The target was a nucleoplasmin-like domain-containing protein from Trichomonas vaginalis.

Target sequence: MSSSKFWSAIISPDKPCQIQVPEDKILMISNACLSEYSEENKNEPTRIVVTKHETPIPEDPIIIATLIPEKKEHCVLEFKFTVEFPCTISVRGKGTIHLVGFYINLNDEIAEEENAVETGDAPEVPLPNPSEIH

Starting minibinder sequence: SREERERRNRELLMEARRLLVAARLYAQLPDLPGDVAERLREELRRRIERIKREVSSELAARVVRRLERRIFRTIDDAERAWRIRNQ

Folding the sequences together gives this model.
Amino acid sequence: MSSSKFWSAIISPDKPCQIQVPEDKILMISNACLSEYSEENKNEPTRIVVTKHETPIPEDPIIIATLIPEKKEHCVLEFKFTVEFPCTISVRGKGTIHLVGFYINLNDEIAEEENAVETGDAPEVPLPNPSEIH
Amino acid sequence: SREERERRNRELLMEARRLLVAARLYAQLPDLPGDVAERLREELRRRIERIKREVSSELAARVVRRLERRIFRTIDDAERAWRIRNQ
């Protein structure tokens, strides 16, 4: 079957990550880990921030997670991005964070969901997916 | 030609599906204030209405209308949840 391609990024206060997703893919960012911090900053939170890029209107940054050395050094995310929502993921604070995720084929994800909704209660002929429409 | 129309219908359906994923992303975000939600609705409506005008297959049109309902229900539910949390 088609393979999911692993994705990862390392972000820090001076190294944000610009999210760029191919038109036929979804990027699932599945979790984040706090990987590096200095001893002098070990009590300071590091926050993961999403800044959406919509022209012409600037958008306020959104904090999606807060990680704290020695107390909460990982979290589950489940954010799905497409080409329709260019954004930057950045860090507020002084820690370094590893983001991990994978790419999903857009047609496979939506087609499976549509079949589950339309045919999941009984064995029936599923509705055609986009690749079967002429 | 027939092949061109079929390719175009598939492209339009992919665009509509990307809009559903986008709506779900906005619904996951912890902050969806009313002015952001309204701008999002306007953009989604504009795009969906264009897609509806351009699809040339009856089957594709039915799929687009189903996706449209899911898209706006997703946004409506998210905005309602946000208002409850912030009222």

All complexes were computer models, and all binding outcomes were predicted from them rather than measured.

## Mutant 1: R39W

R39W gave a poorer predicted binder than the starting design. Arg39, in binder helix 2, had formed a salt bridge with Glu59 in a target loop. The mutant could not be placed reliably on the target, but a bulky, neutral indole may have suited this acidic loop less than a flexible cation did.

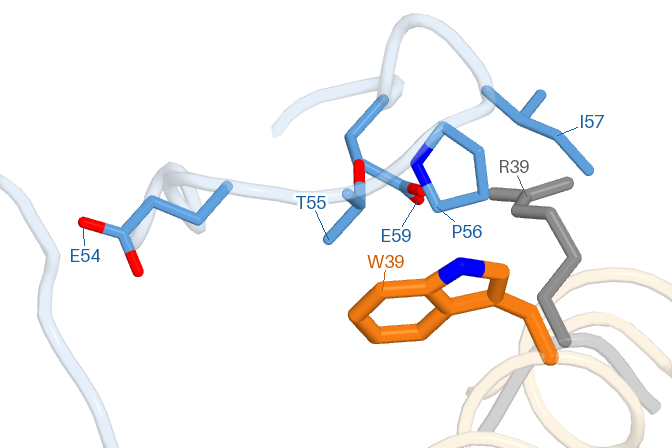
R39W near target Ile57 and Glu59, with the old side chain gray, the new one orange and target residues blue. The close-ups each come from a single predicted structure, whose polar contacts are dashed; the discussion ignores those that don't recur across predictions.

## Mutant 2: M14H, V21Q, A60Y

The combination of M14H, V21Q and A60Y scored below the starting design. In binder helix 1, Met14 had rested against target Asp24 and Leu106, and Val21 against target Ile26, Lys80, Thr82 and Ile110. Ala60, in helix 3, had only grazed target Ile133. Added polarity at partly hydrophobic sites was a plausible cause, although the new binding mode was uncertain and no mutation was isolated.

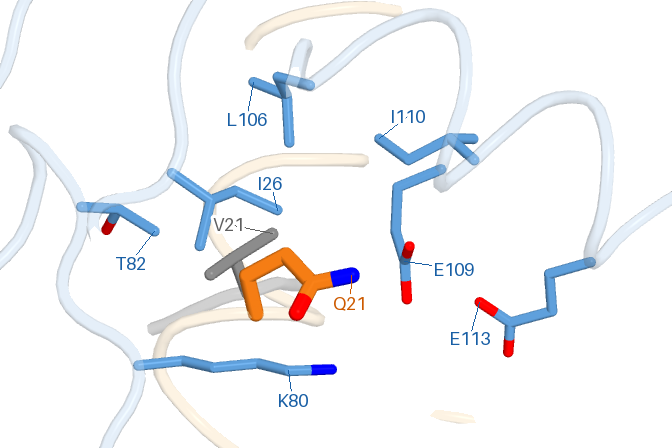
V21Q among target Ile26, Lys80, Thr82 and Ile110.

## Mutant 3: R18M

R18M was inferior to the starting design by the score. Arg18, in binder helix 1, had hydrogen-bonded to the backbone of target Glu23, formed a salt bridge with Glu84 and contacted Val83 and Leu106. Methionine could supply neither polar interaction, but without a dependable model of the mutant, the cause of the decline remained open.

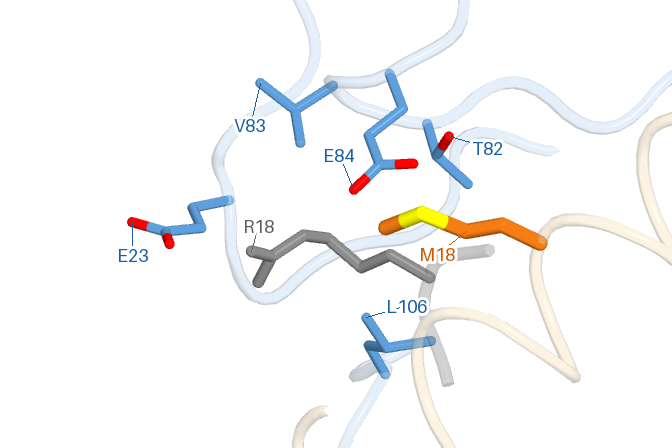
R18M beside target Glu23, Val83, Glu84 and Leu106.

## Mutant 4: A22G

A22G gave a better predicted binder, which became the working design. Ala22, in binder helix 1, had pressed against target Phe85, whereas glycine only brushed the ring. Removing the methyl group may have eased the fit in this background, though the contacts showed no clear reason for the gain.

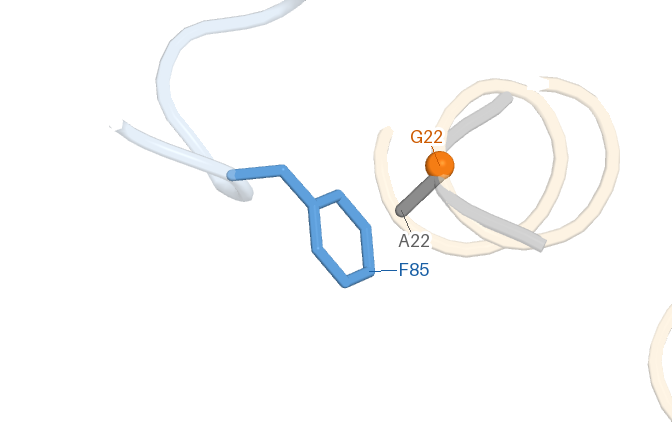
A22G next to target Phe85.

## Mutant 5: R39S

With R39S, the binder scored below the working design. Arg39 of helix 2 had by now retained only a marginal contact with target Pro58, and the mutant's placement was unreliable, so the contacts did not explain the loss. The declines with both serine and tryptophan suggested a benefit from positive charge near this acidic target.

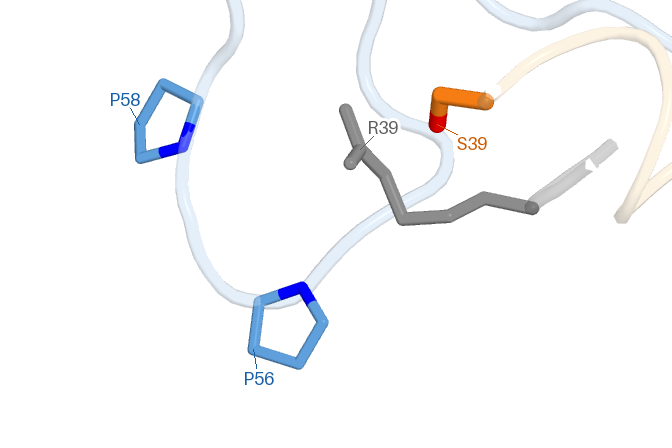
R39S near target Pro56 and Pro58.

## Mutant 6: E15P, L40N, R66M

Together, E15P, L40N and R66M produced a poorer predicted binder than the working design. Binder Glu15 had lain near the like charge of target Glu84, and Leu40 against target Ile57. Arg66, in helix 3, had paired with target Glu124 and hydrogen-bonded to the Val125 backbone. No trustworthy complex emerged. Proline may have distorted helix 1, or the other mutations may have removed useful contacts.

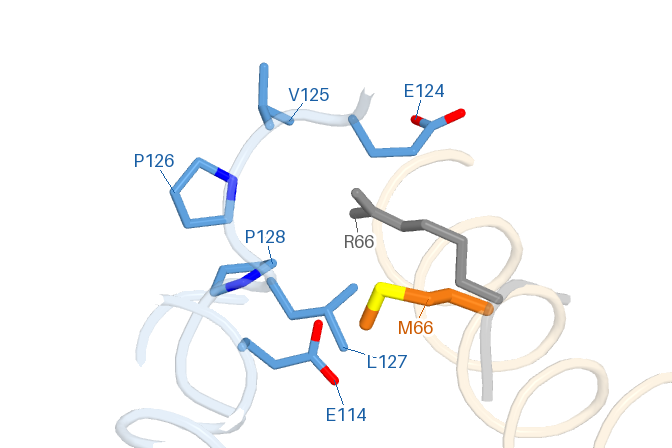
R66M near target Glu124 and Val125, with the mutant superimposed on the earlier design's pose.

## Mutant 7: Y26I

Y26I scored below the working design. Tyr26, in binder helix 1, had spanned target Lys52, Ile57 and Phe85. The new contacts could not be assigned with confidence, but isoleucine, being shorter and branched near the backbone, probably lacked the reach to cover that surface.

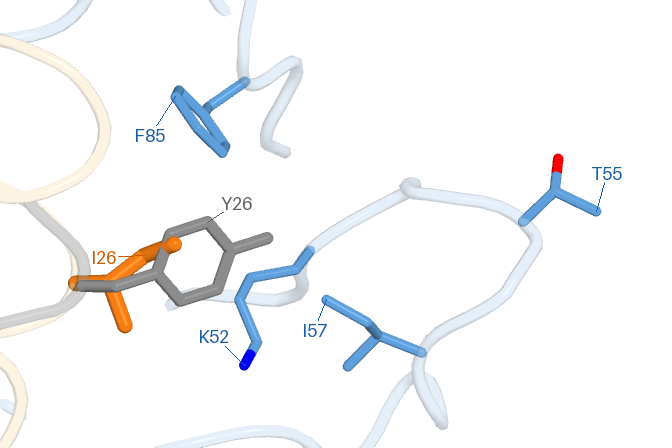
Y26I with target Lys52, Ile57 and Phe85.

## Mutant 8: Y26T

By the score, Y26T was far inferior to the working design. Threonine shares isoleucine's branching but offers less nonpolar surface, so it may have replaced even less of the tyrosine's packing against target Lys52, Ile57 and Phe85. The model was too uncertain to confirm this.

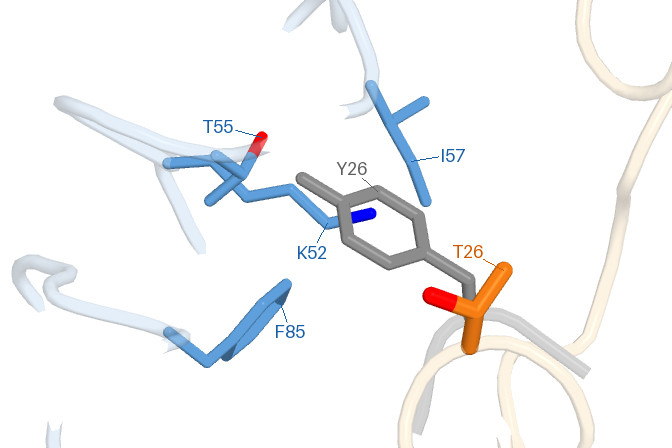
Y26T with target Lys52, Ile57 and Phe85.

## Mutant 9: M14Q

M14Q made the working design a poorer predicted binder. Met14, in helix 1, had contacted target Asp24, Leu106 and Pro130. Although the mutant's pose was unresolved, glutamine is similar in length to methionine, which pointed to a preference for nonpolar character here.

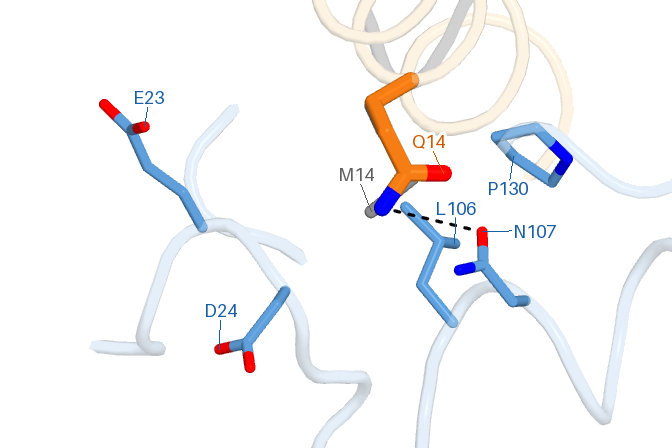
M14Q among target Asp24, Leu106 and Pro130.

## Mutant 10: E6Q

E6Q scored about level with the working design and was not retained. Glu6, early in binder helix 1, had touched the target's terminal His134, while glutamine made no persistent contact. That peripheral interaction apparently contributed little.

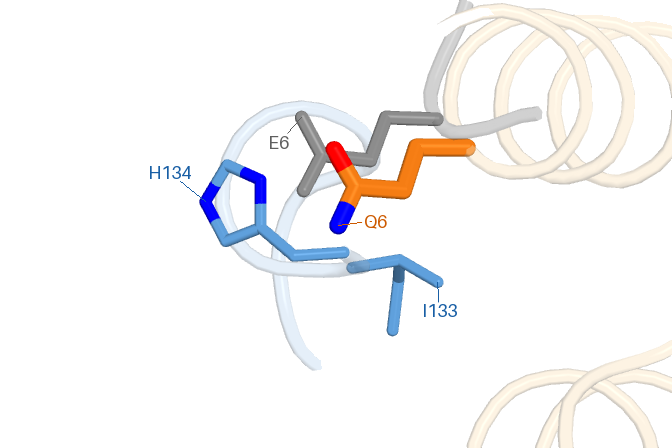
E6Q near target Ile133 and His134.

## Mutant 11: L13V, E15S, G22E

The mutant carrying L13V, E15S and G22E scored far below the working design. In binder helix 1, Leu13 had contacted target Ile133, Glu15 had lain near target Glu84, and Gly22 had skimmed target Phe85. Glutamate at position 22 might have crowded Phe85 and repelled Glu84, but the complex was poorly defined and the three effects could not be separated.

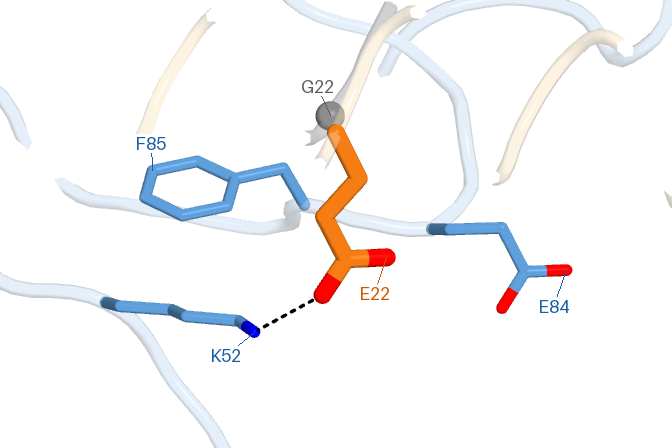
G22E beside target Lys52, Glu84 and Phe85.

## Mutant 12: R24K

R24K was a poorer predicted binder than the working design. Arg24, in binder helix 1, had formed a salt bridge with target Glu113. Lysine kept the charge, so arginine's longer reach or broader hydrogen bonding may have mattered, though no reliable pose was available to check.

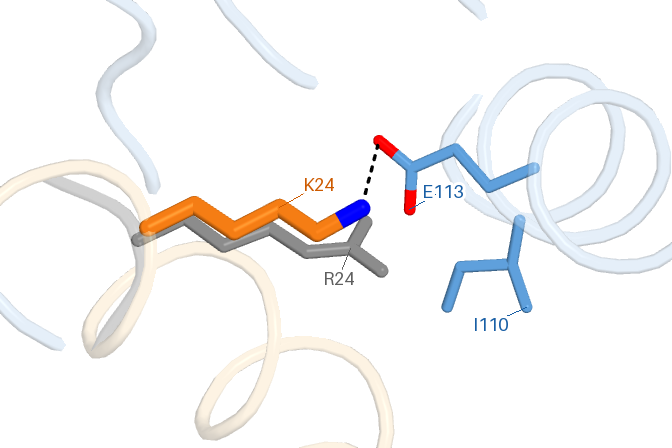
R24K near target Ile110 and Glu113.

## Mutant 13: L19I

L19I proved inferior to the working design by the score. Leu19, in binder helix 1, had leaned on target Glu84, and the isoleucine's contacts were uncertain. Moving the branch closer to the backbone may have impaired that fit or the helix itself.

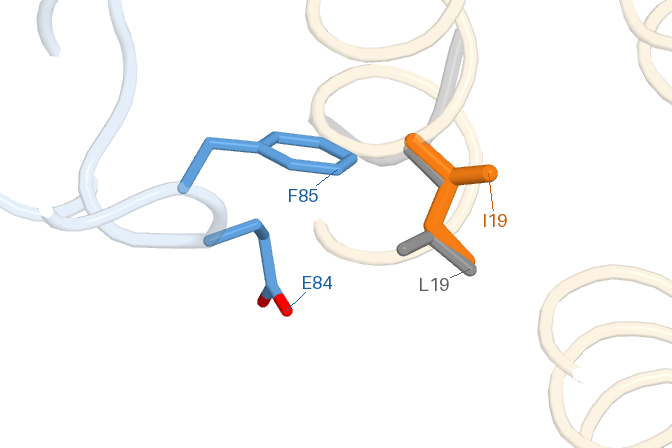
L19I next to target Glu84 and Phe85.

## Mutant 14: R10N

R10N scored above the working design and was carried forward. Arg10, in binder helix 1, had contacted Pro130 and Ser131 in the target's tail, whereas asparagine had no lasting partner. Elsewhere, binder Val21 regained contact with target Ile110, and binder Arg66 formed a salt bridge with target Glu118. The benefit therefore appeared indirect.

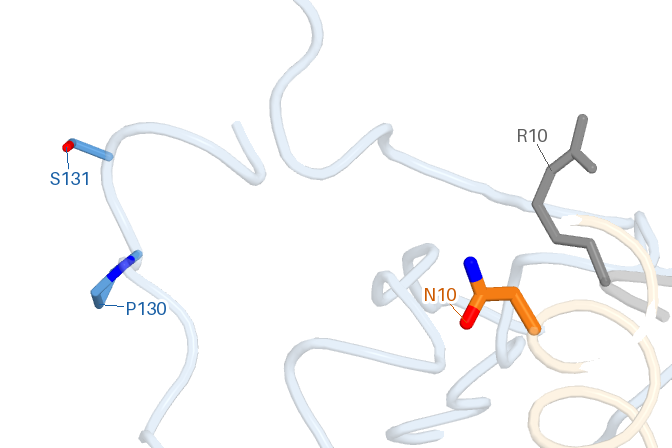
R10N near target Pro130 and Ser131.

## Mutant 15: P30Y

P30Y yielded a far better predicted binder and joined the working design. Pro30, in the loop after binder helix 1, had touched only target Ile62, but tyrosine reached Glu59, Ile62 and Phe85. Binder Tyr26 exchanged its contact with target Phe85 for one with Glu59, while binder Leu29 and Arg66 parted from target Ile62 and Glu118, respectively. Broader coverage of the hydrophobic patch by the new ring probably outweighed those losses.

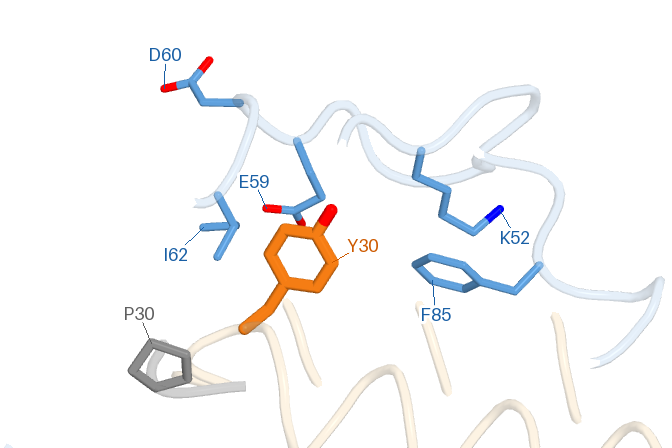
P30Y with target Glu59, Ile62 and Phe85, the old binder superimposed on the new pose.

## Mutant 16: R17I, G22A, Y26E

The set R17I, G22A and Y26E was superior by the score, and all three helix 1 mutations entered the working design. Arg17 had contacted target Leu106 and Ile110, hydrogen-bonded to Asn107 and paired with Glu114; Ile17 lay against Leu106, Glu109 and Ile110 on the same target helix. The restored Ala22 scarcely reached target Glu84. Tyr26 had contacted target Lys52 and hydrogen-bonded to Glu59, whereas Glu26 formed a salt bridge with Lys52 and touched Phe85, despite the like charge of Glu59 nearby.

The binder also shifted. Its Leu13 and Met14 gained contact with target Ile110, and its Leu59 with target Glu114. Its Arg18 and Val21 lost packing against target Glu23 and Ile110, respectively, and its Arg24 lost the bridge to target Glu113. The new packing and charge pair may both have helped, but no single mutation could be credited.

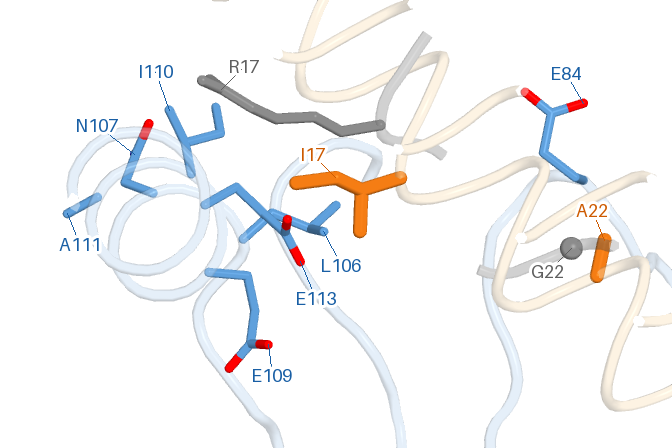
R17I and G22A with target Glu84, Leu106, Glu109 and Ile110.

## Mutant 17: R18A

R18A was comparable to the working design by the score and was not adopted. Binder Arg18's interactions with target Glu23, Val83, Glu84 and Leu106 disappeared. Alanine kept the contact with target Thr82 and added a backbone hydrogen bond to it, while binder Ala22 settled against target Glu84. These gains may have compensated, making arginine dispensable in this background.

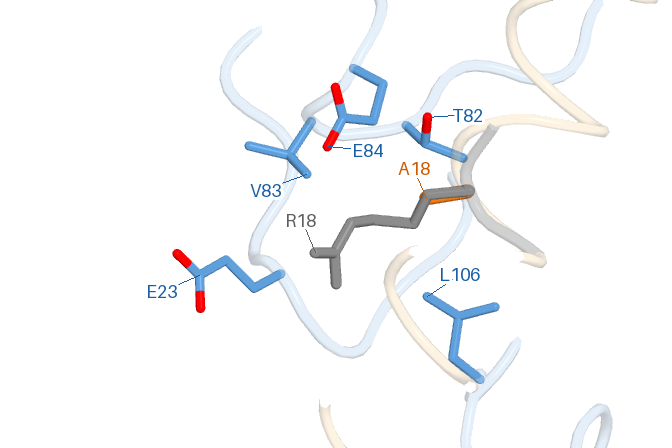
R18A beside target Glu23, Thr82 and Glu84.

## Mutant 18: V21Q, Q28F, L67H

Combining V21Q, Q28F and L67H gave a poorer predicted binder than the working design. In binder helix 1, Gln21 kept valine's contact with target Thr82 but lost Ile26 and Lys80. Phe28 stayed against target Phe79 but lacked glutamine's hydrogen bond to the Glu78 backbone. In helix 3, His67 touched target Glu113 as leucine had. The losses suggested positions 21 and 28 as causes without isolating either.

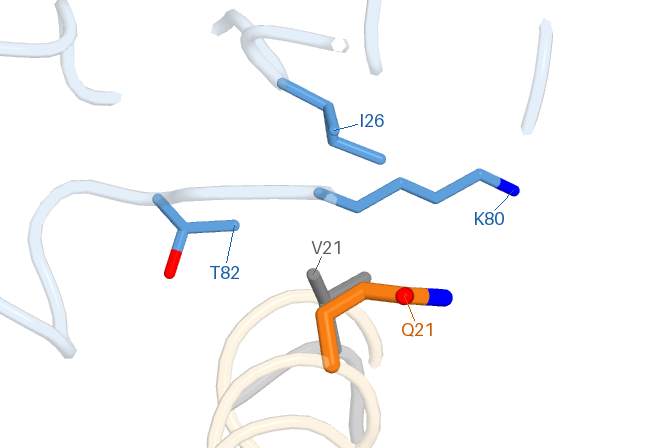
V21Q among target Ile26, Lys80 and Thr82.

## Mutant 19: L13Y

L13Y scored below the working design. Both side chains contacted target Ile110 from helix 1, but the binder moved, perhaps to accommodate the larger ring. Its Ile17, Val21 and Leu59 lost target Glu109, Ile26 and Glu114, respectively. New contacts from binder Arg18 to target Glu23, and from binder Leu20 and Arg24 to target Glu113, apparently did not make up the difference.

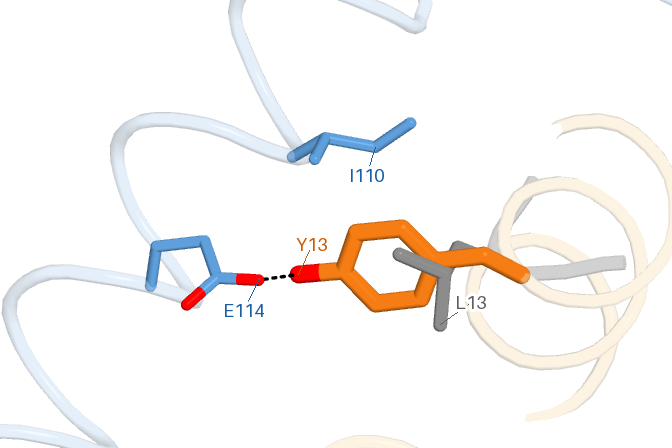
L13Y near target Ile110 and Glu114.

## Final design and target preferences

Mutant 16 was the best design overall and a far better predicted binder than the start, with a confidently modeled interface. It carried R10N, R17I, Y26E and P30Y, position 22 having returned to alanine.

Final sequence: SREERERRNNELLMEAIRLLVAARLEAQLYDLPGDVAERLREELRRRIERIKREVSSELAARVVRRLERRIFRTIDDAERAWRIRNQ

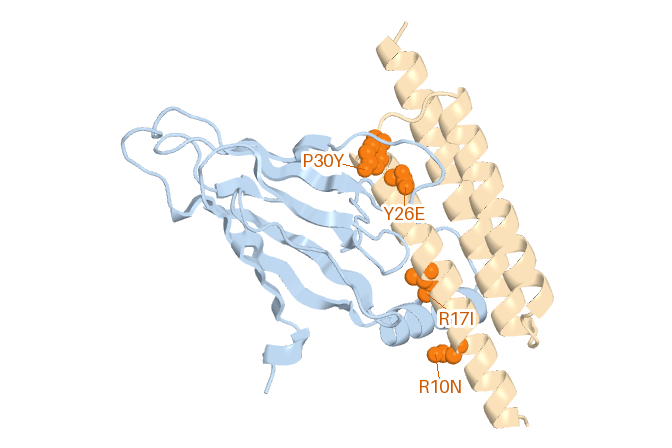
The final complex, with the target pale blue, the binder pale orange and side chains that differ from the start as orange spheres.

The predictions favored an interface carried by binder helix 1 and the following loop. Aliphatic or similarly nonpolar side chains at positions 13, 14 and 17 covered target Leu106 and Ile110, and Val21 met target Ile26, Lys80 and Thr82. Binder Leu25, Leu29 and Tyr30 together covered target Ile62, Phe79, Phe81 and Phe85, with the aromatic residue at position 30 giving the largest single gain.

Polar partners complemented this packing. Binder Glu26 paired with target Lys52, Gln28 with the backbone of target Glu78, Arg47 with target Glu84, and Arg66 and Arg70 with target Glu113, although none was tested alone. The models also preferred Leu19 and Arg39 to the replacements tried, while position 18 tolerated alanine in the final background.

The predictions disfavored tyrosine at binder position 13, glutamine at 14 and short, branched residues at 26, as well as methionine at 18 and lysine at 24 in earlier backgrounds. Proline at 15, glutamine at 21, glutamate at 22 and phenylalanine at 28 also warranted caution, on evidence from combined mutations only.